# Reading an antibody interface on the toxin RelE

The target was RelE, the toxin of a bacterial addiction module.

Target sequence: MVEKRLLWSGTSKADLKAFPADARRVAGYQLWLVQLGRNPDDWKPLPTVGIGVKEIRIHTGREHRVIYIASFGEGIYVLHAFEKKTRKTSKPDLELAGSRLREVIRRHRAREAERR

Starting antibody Fv: VH: QVQLLESGGKLVKPGGSLRLSCAASGFTFKVFLDIWIRQAPGKGLEWISYIGSGSSFMIYADSLMGRFTISRDNAKNSLYLQMNSLRTEDTAVYYCARGSLTLRPSSGPSLGINHWGQGTLVTVSS VL: DIVMTQSPLSLPVTPGEPASISCRSSQSRLYSNRKIYLEWYLQKPGQSPQLLIYLVSKRASGVPDRFSGSGSGTDFTLKISRVEAEDAGVYYCMQSNPPLLTFGGGTKVEIK

Predicted structure:
Amino acid sequence: MVEKRLLWSGTSKADLKAFPADARRVAGYQLWLVQLGRNPDDWKPLPTVGIGVKEIRIHTGREHRVIYIASFGEGIYVLHAFEKKTRKTSKPDLELAGSRLREVIRRHRAREAERR
Amino acid sequence: QVQLLESGGKLVKPGGSLRLSCAASGFTFKVFLDIWIRQAPGKGLEWISYIGSGSSFMIYADSLMGRFTISRDNAKNSLYLQMNSLRTEDTAVYYCARGSLTLRPSSGPSLGINHWGQGTLVTVSS
Amino acid sequence: DIVMTQSPLSLPVTPGEPASISCRSSQSRLYSNRKIYLEWYLQKPGQSPQLLIYLVSKRASGVPDRFSGSGSGTDFTLKISRVEAEDAGVYYCMQSNPPLLTFGGGTKVEIK
């Protein structure tokens, strides 16, 4: 089986690498499932960020989140990785993921225009 | 007929290095984990590491403290364990094993380690 | 930091009699998707381990129906309804909640 490529927006790769070791290992496993074309074990949709955007929920005694979209043919975009400090995902985290998604869409459309 | 065959186990001095190999044959499923598990003489089973079928995801037991590296050669369908800074407590039979992820919708993804090699003995002694 | 504790350490059994092996986890094994990834393995003398049970209670291919698994939370049990001579060996439970694997310490079943 061919795994889909992970594509990293902004600082998302560095942010995920900065997770505590237990959370980082869980994140890696869950993203591997997504690369195989499956849903993570614990996730929810984030339609307020965008259609097809999903949040991986990571529980290791602390709460972490990885926001991604797998709707693009070139691979899976990891939009944001962060520790959830409160019960709700914070507005700045949702806004950052949204900003990164808009850039992904802009670049995707530019590539499609060049191929035409 | 599926088969896993380990090789490379031998006597090594403390501080030394050793690379174990595992050849897989006869498997037809495409989504799996390749796993190293060891058993010290007279002791129980201890998980060391596993690597996903695409070779992009690997996990290690915390107790190894970065001394071991798992890898695959997909073209040869072979699994490897590079062991560095060996200690006497690393003395064990090392098994390679393969677990397929269940694809059935009703079961969800589950790991069952249903294929095991015969093991290769690593002895770390002065 | 999951610890899997098995009891008893040794279990002598008369052929034809039932056997029961306990496995206890230091923390609940219920995973975030509401499944429990708990497995049982048998290592017969001089052999590699073999899978008996996965997902707490599902028998692996070729495993006789005299083997059954049960449990929830932190407490799990493997039962053999009528022990046969070929069942001798060391039984291990294993938790496989992603991404880490943890074996129990083992229970040696001896046929009297």
């Amino acid at each position: 089986m061919v795994e889909k490529r992970l594509l990293w927006s902004g600082t998302s790769k560095a942010d995920l690498k900065a997770f505590p070791a237990d959370a980082r290992r869980v994140a890696g496993y869950q993203l591997w499932l997504v690369q195989l074309g499956r849903n993570p074990d614990d996730w929810k949709p984030l339609p307020t960020v965008g259609i097809g955007v999903k949040e991986i929920r990571i529980h290791t005694g602390r709460e972490h989140r990885v926001i991604y979209i797998a709707s693009f043919g070139e691979g899976i975009y990891v939009l944001h990785a962060f520790e959830k400090k409160t019960r709700k995902t914070s507005k700045p985290d949702l806004e950052l993921a949204g900003s990164r998604l808009r850039e992904v869409i802009r670049r995707h459309r530019a590539r499609e225009a060049e191929r035409r | 007929q599926v088969q896993l065959l380990e090789s490379g186990g031998k006597l090594v001095k403390p501080g030394g290095s050793l690379r174990l190999s595992c050849a897989a044959s006869g498997f037809t499923f495409k989504v799996f984990l390749d796993i190293w598990i060891r058993q010290a003489p007279g002791k129980g089973l201890e998980w060391i590491s596993y690597i996903g079928s695409g070779s992009s995801f690997m996990i290690y037991a915390d107790s190894l403290m970065g001394r071991f590296t798992i890898s695959r050669d997909n073209a040869k369908n072979s699994l490897y364990l590079q062991m560095n800074s060996l200690r006497t407590e690393d003395t064990a039979v090392y098994y390679c094993a393969r677990g397929s992820l269940t694809l059935r919708p009703s079961s969800g993804p589950s790991l069952g380690i249903n294929h095991w090699g015969q093991g290769t003995l690593v002895t770390v002694s002065s | 930091d999951i610890v899997m504790t098995q009891s008893p350490l040794s279990l002598p059994v008369t052929p034809g009699e039932p056997a029961s092996i306990s496995c206890r986890s230091s923390q609940s094994r219920l995973y975030s998707n509401r499944k429990i990834y708990l497995e049982w393995y048998l290592q017969k003398p001089g052999q590699s381990p073999q899978l008996l049970i996965y997902l707490v209670s599902k028998r692996a291919s070729g495993v006789p129906d005299r083997f059954s698994g049960s449990g929830s939370g932190t407490d799990f049990t493997l039962k053999i309804s009528r022990v046969e001579a070929e069942d001798a060996g060391v039984y291990y439970c294993m938790q496989s909640n992603p991404p880490l694997l943890t074996f129990g310490g083992g229970t040696k079943v001896e046929i009297k």

The site centered on the target's helical stretch from R25 to L36, flanked by loop residues E3, R38 and D41. Binder residues are labeled heavy or light and numbered sequentially along each chain; unlabeled residues are the target's. Every structure and binding verdict here came from computation, not measurement. Each step was compared with the parent sequence, the best design up to then.

## Step 1

Heavy S53G, S55D, S56A and F57I altered CDR-H2. The first two serines had grazed W32 and E3 respectively, the third hydrogen-bonded to E3, and the phenylalanine lay against G28, Y29 and W32.

The calculation disfavored the variant, and no reliable pose emerged. Losing both a hydrogen bond and an aromatic ring may have been responsible.

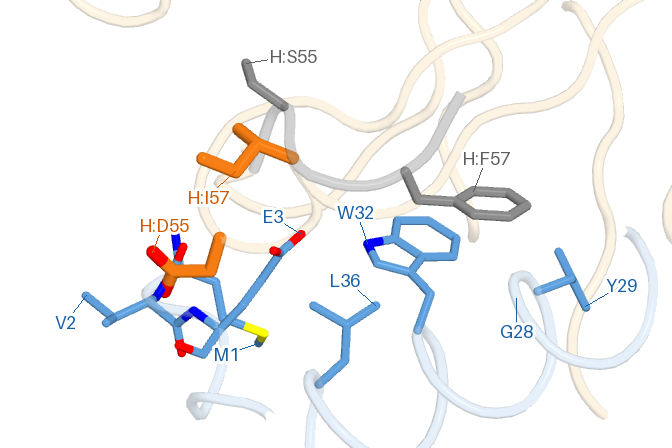
Heavy S55D and F57I, laid onto the parent's pose near target E3, Y29 and W32, with old side chains gray, new ones orange and target residues blue. Dashes in these pictures mark polar contacts in a single prediction; the text follows the consensus of the predictions, so the two can differ.

## Step 2

Heavy V31P and S53N accompanied light Y31G and L100Y. The old residues had, in order, contacted M1, brushed W32, hydrogen-bonded to Q30 and D41, and rested on R25.

The set was inferior by the score and could not be placed confidently. Removing the light-chain tyrosine's hydrogen bonds was one plausible cost.

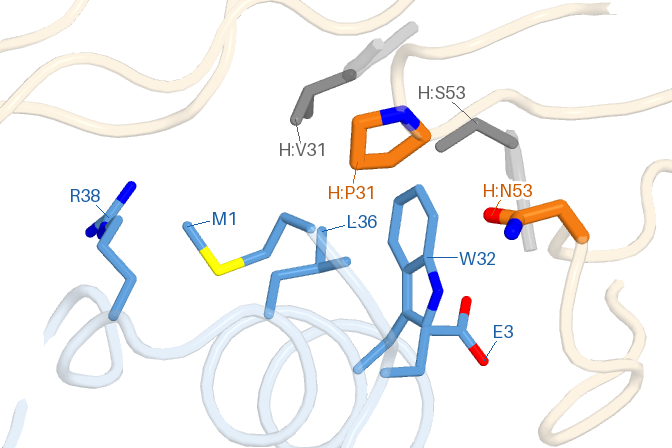
Heavy V31P and S53N beside target M1, E3 and W32.

## Step 3

Heavy L103R replaced a leucine lying against R38. Light S32R, N33D and P98G replaced two residues that skimmed D41 and a proline seated on Y29.

These changes were predicted to diminish binding, leaving the pose uncertain. The new heavy-chain arginine may have been repelled by R38.

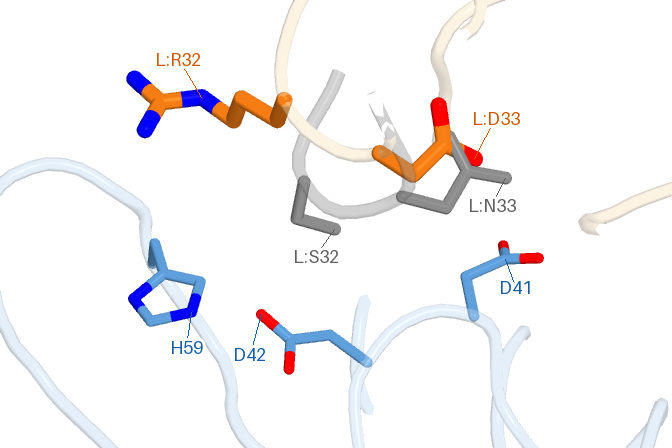
Light S32R and N33D, laid onto the parent's pose near target D41, D42 and H59.

## Step 4

Heavy L33Q and L101S replaced two leucines on W32, and heavy L103I another on R38. Light Y31F removed a hydroxyl from the residue bonded to Q30 and D41.

The variant was disfavored by the calculation, without a dependable pose. Polar side chains probably covered W32's broad ring less well than leucines.

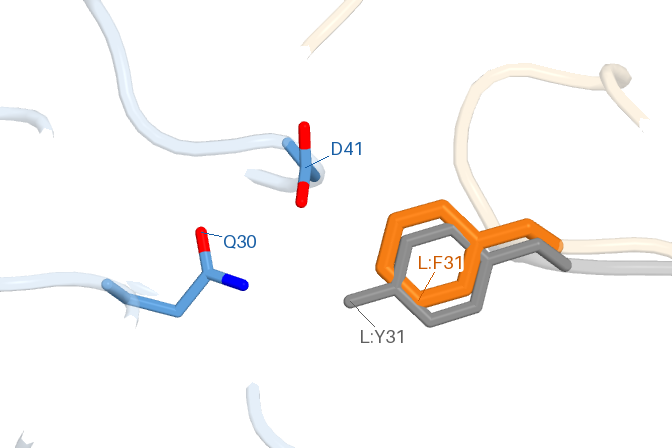
Light Y31F, laid onto the parent's pose near target Q30 and D41.

## Step 5

The changes were heavy V31G, S56D, F57Y and S107A. The old residues had respectively touched M1, hydrogen-bonded to E3, covered G28, Y29 and W32, and made no lasting contact.

The set was superior by the score and became the parent sequence. Heavy Y57 kept the ring contacts and heavy G31 grazed E3, W32 and L36, while heavy D56 and A107 found no steady partner. Heavy S53 gained hydrogen bonds to E3 and W32, and heavy P109 met R38, although heavy G54 released E3. The benefit may have come from the loops resettling.

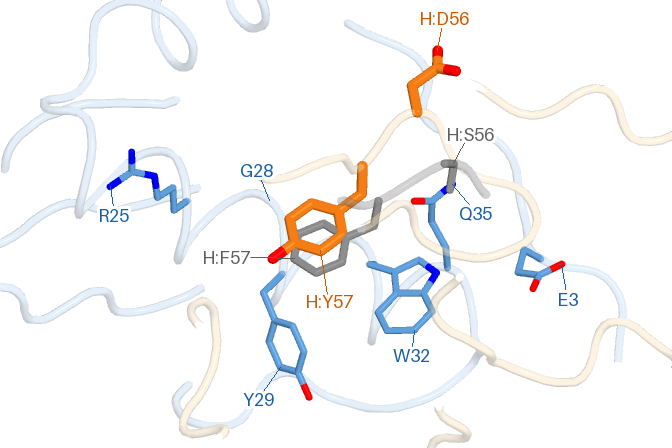
Heavy F57Y and S56D near target E3, G28, Y29 and W32.

## Step 6

Heavy F32Y and G52S changed two residues that had only brushed W32.

The pair was predicted to boost binding and was carried forward. Heavy S52 packed against W32, perhaps filling a gap left by glycine, while heavy Y32's contact stayed marginal. Heavy G54 regained its backbone bond to E3 and heavy D56 bonded to Q35, though heavy S53 and Y57 lost contacts with W32.

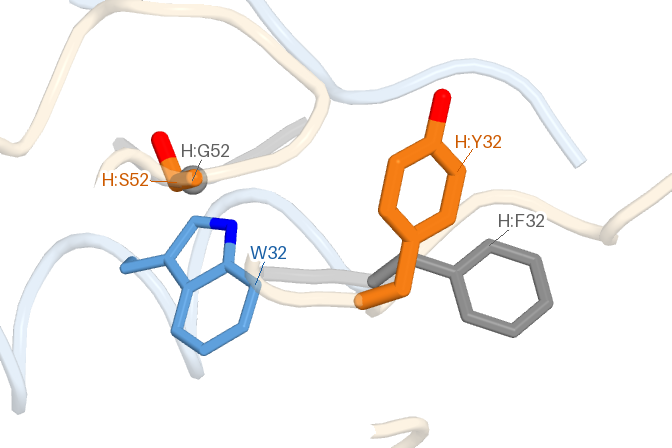
Heavy G52S and F32Y beside target W32.

## Step 7

Heavy G31V joined light N33D and P98G. The glycine had skimmed E3, W32 and L36, the asparagine had grazed D41, and the proline lay on Y29.

The calculation strongly disfavored this variant. The pose shifted, with heavy V31 against M1, V2 and E3, light D33 unengaged and light G98 scarcely reaching Y29. Hydrogen bonds to Q30 and the R25 backbone disappeared, despite gains elsewhere. Losing the proline's ring probably loosened the hold on Y29.

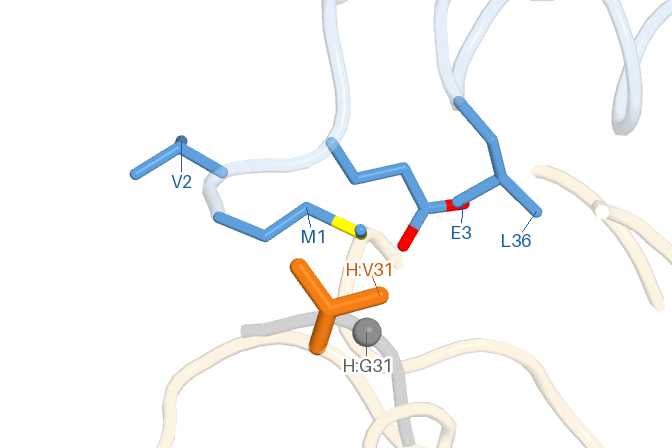
Heavy G31V near target M1, V2 and E3, with the parent laid onto the new pose.

## Step 8

Heavy Y32H, S53P and Y57W came with light Y31L. The old residues had, in order, brushed W32, bonded to E3, covered G28 and Y29 while bonding to R25's backbone, and bonded to Q30 and D41.

Binding was predicted to diminish. In a shifted pose, heavy W57 spread across L6, W8, G28, L31 and W32 and bonded to Q35. However, heavy P53 merely packed on E3, heavy H32 and light L31 lost contact, and heavy D56 approached the like-charged E3. Broader packing apparently could not offset these polar costs.

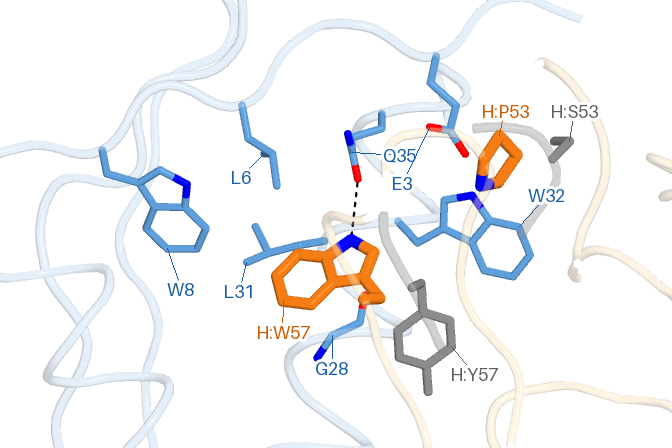
Heavy Y57W and S53P near target E3, L6, W32 and Q35.

## Step 9

Heavy G31V was paired with heavy L101Y. The glycine had lightly touched E3, W32 and L36, and the leucine had rested on W32.

The pair was far inferior by the score, with no trustworthy pose. Two larger side chains may have crowded the area around W32.

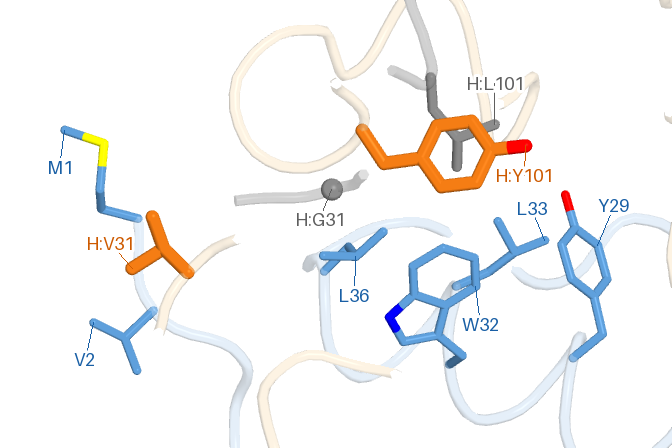
Heavy L101Y and G31V near target Y29, W32 and L36.

## Step 10

Heavy L33M, heavy P109R and light P99I replaced residues lying against W32, R38 and R25, respectively.

The set was predicted to diminish binding sharply. Yet heavy M33 added Y29, heavy R109 formed a salt bridge with D41 and bonded to N39's backbone, and light I99 added V26 and Y29. These contacts did not explain the loss; the prolines may have helped shape their loops.

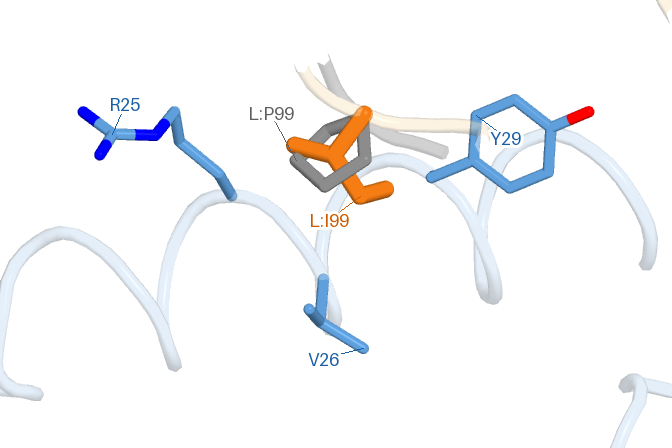
Light P99I beside target R25, V26 and Y29.

## Step 11

The changes were heavy G54S, L103M and G108Y. The first glycine had bonded to E3 through its backbone, the leucine lay on R38, and the second glycine grazed R38.

The calculation favored the set, making it the parent sequence. Heavy S54 kept the backbone bond and added a side-chain bond to E3, heavy M103 reached both L36 and R38, and heavy Y108 remained peripheral. Heavy S53 added a backbone bond to E3, and heavy Y57 returned to W32. Hydroxyls suit a carboxylate, and these gains likely outweighed lost bonds to R25 and Q30.

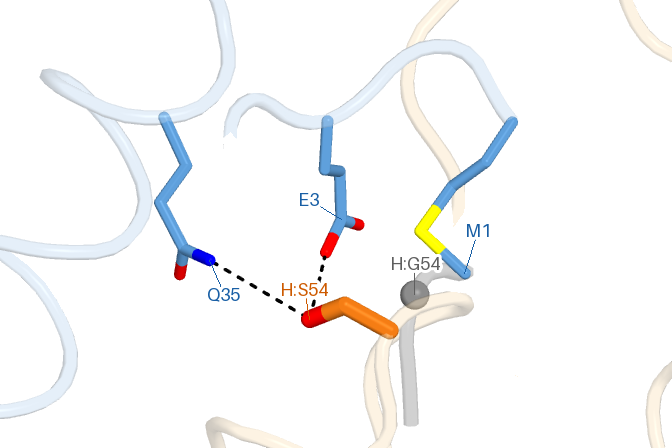
Heavy G54S near target M1, E3 and Q35.

## Step 12

Heavy D56G and A107Q accompanied light Y31S and P98G. The old residues had respectively engaged L6 and Q35, made a backbone bond to R38, bonded to D41, and lain on Y29.

The variant was far inferior by the score and lacked a credible pose. Shortening three contacting side chains probably removed support across the site.

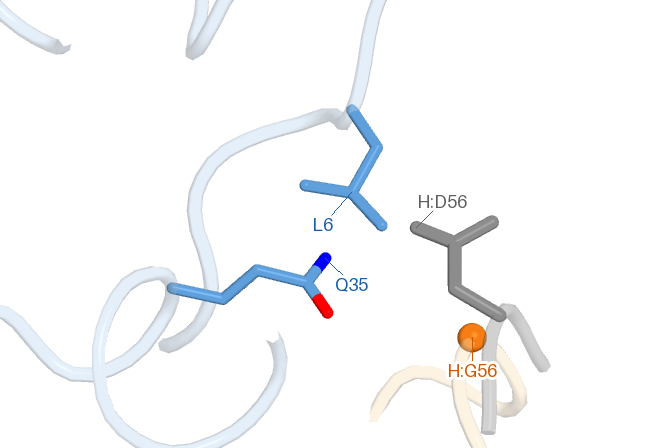
Heavy D56G beside target L6 and Q35.

## Step 13

Heavy G31V replaced a glycine grazing L36, while heavy S106G and light N33D altered residues without stable contacts.

The calculation disfavored the combination. Heavy V31 met M1 and V2, heavy G106 brushed R38, light D33 stayed unengaged, and heavy P109 left R38. Contact with the target's N-terminus may have been a poor substitute for packing on R38.

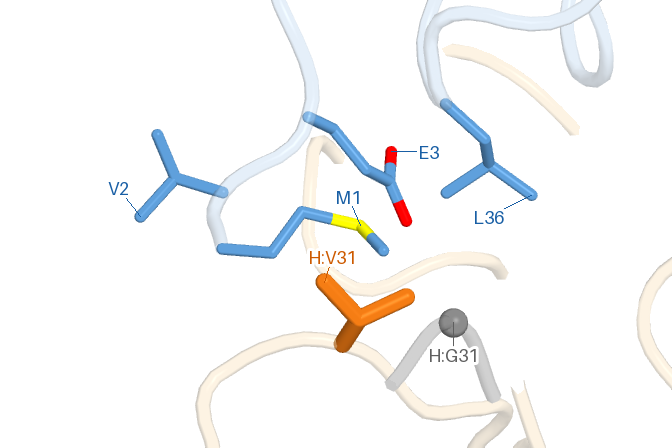
Heavy G31V near target M1, V2, E3 and L36.

## Step 14

Light S32K and N33D replaced a serine skimming D41 and an asparagine with no steady partner.

Binding was predicted to diminish. Light K32 packed against D41 without a salt bridge, light D33 found no partner, and heavy CDR-H3 gained contacts with W32 and R38. The contacts offered no clear explanation, though an aspartate near the acidic D41 might have been unfavorable.

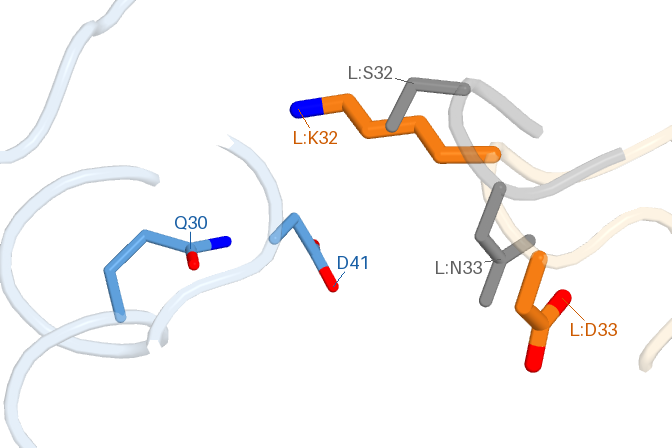
Light S32K and N33D near target Q30 and D41.

## Step 15

Heavy S106G and light N33D changed two unengaged residues, and light P98G removed the proline on Y29.

The set was strongly disfavored by the calculation. Heavy G106 stayed unengaged and light G98 only grazed Y29, which light P99 now contacted. Light D33 formed a salt bridge with R38, but heavy M103 left R38 and light Y31 lost its bond to D41. The new charge pair may have disrupted more useful contacts.

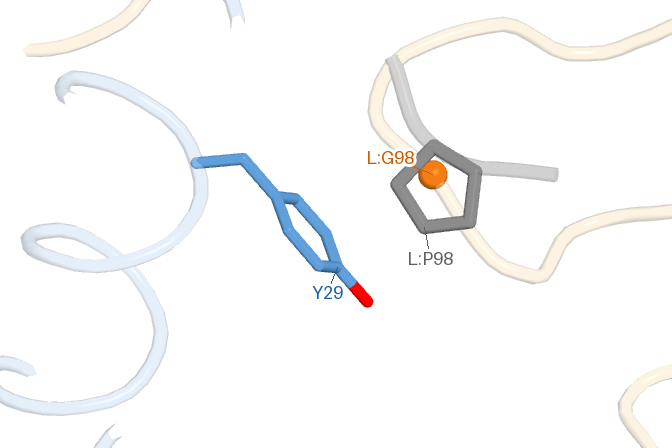
Light P98G beside target Y29.

## What the target wants from a binder

The best design came from step 11 and combined the changes of steps 5, 6 and 11. It was far superior to the start by the score, with a moderately confident predicted interface.

Final sequence: VH: QVQLLESGGKLVKPGGSLRLSCAASGFTFKGYLDIWIRQAPGKGLEWISYISSSSDYMIYADSLMGRFTISRDNAKNSLYLQMNSLRTEDTAVYYCARGSLTMRPSAYPSLGINHWGQGTLVTVSS VL: DIVMTQSPLSLPVTPGEPASISCRSSQSRLYSNRKIYLEWYLQKPGQSPQLLIYLVSKRASGVPDRFSGSGSGTDFTLKISRVEAEDAGVYYCMQSNPPLLTFGGGTKVEIK

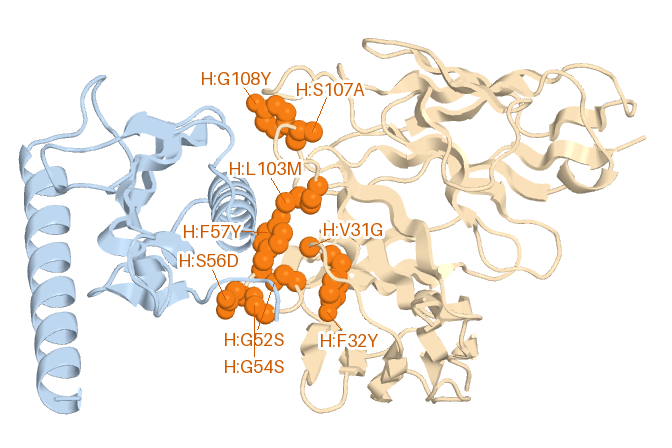
The final complex, with the target pale blue, the binder pale orange and side chains that differ from the start as orange spheres.

Because changes came in groups, individual preferences remained inferences. The predictions favored surrounding W32 with leucines at heavy 33 and 101, a serine at heavy 52 and a tyrosine at heavy 57 that also covered G28 and Y29. E3 was served by serines at heavy 53 and 54, and Q35 by heavy D56. R38 took nonpolar packing from heavy M103 and P109, plus a backbone bond from heavy A107. Light Y31 bonded to D41, and light P98 covered Y29. R25 was held by heavy I59, light P99 and L100, and a salt bridge from heavy D62.

The predictions argued against replacing light Y31, light P98 or the leucines on W32, restoring valine at heavy 31, or putting aspartate at light 33. Every variant doing so ranked below its parent, even when it gained a salt bridge.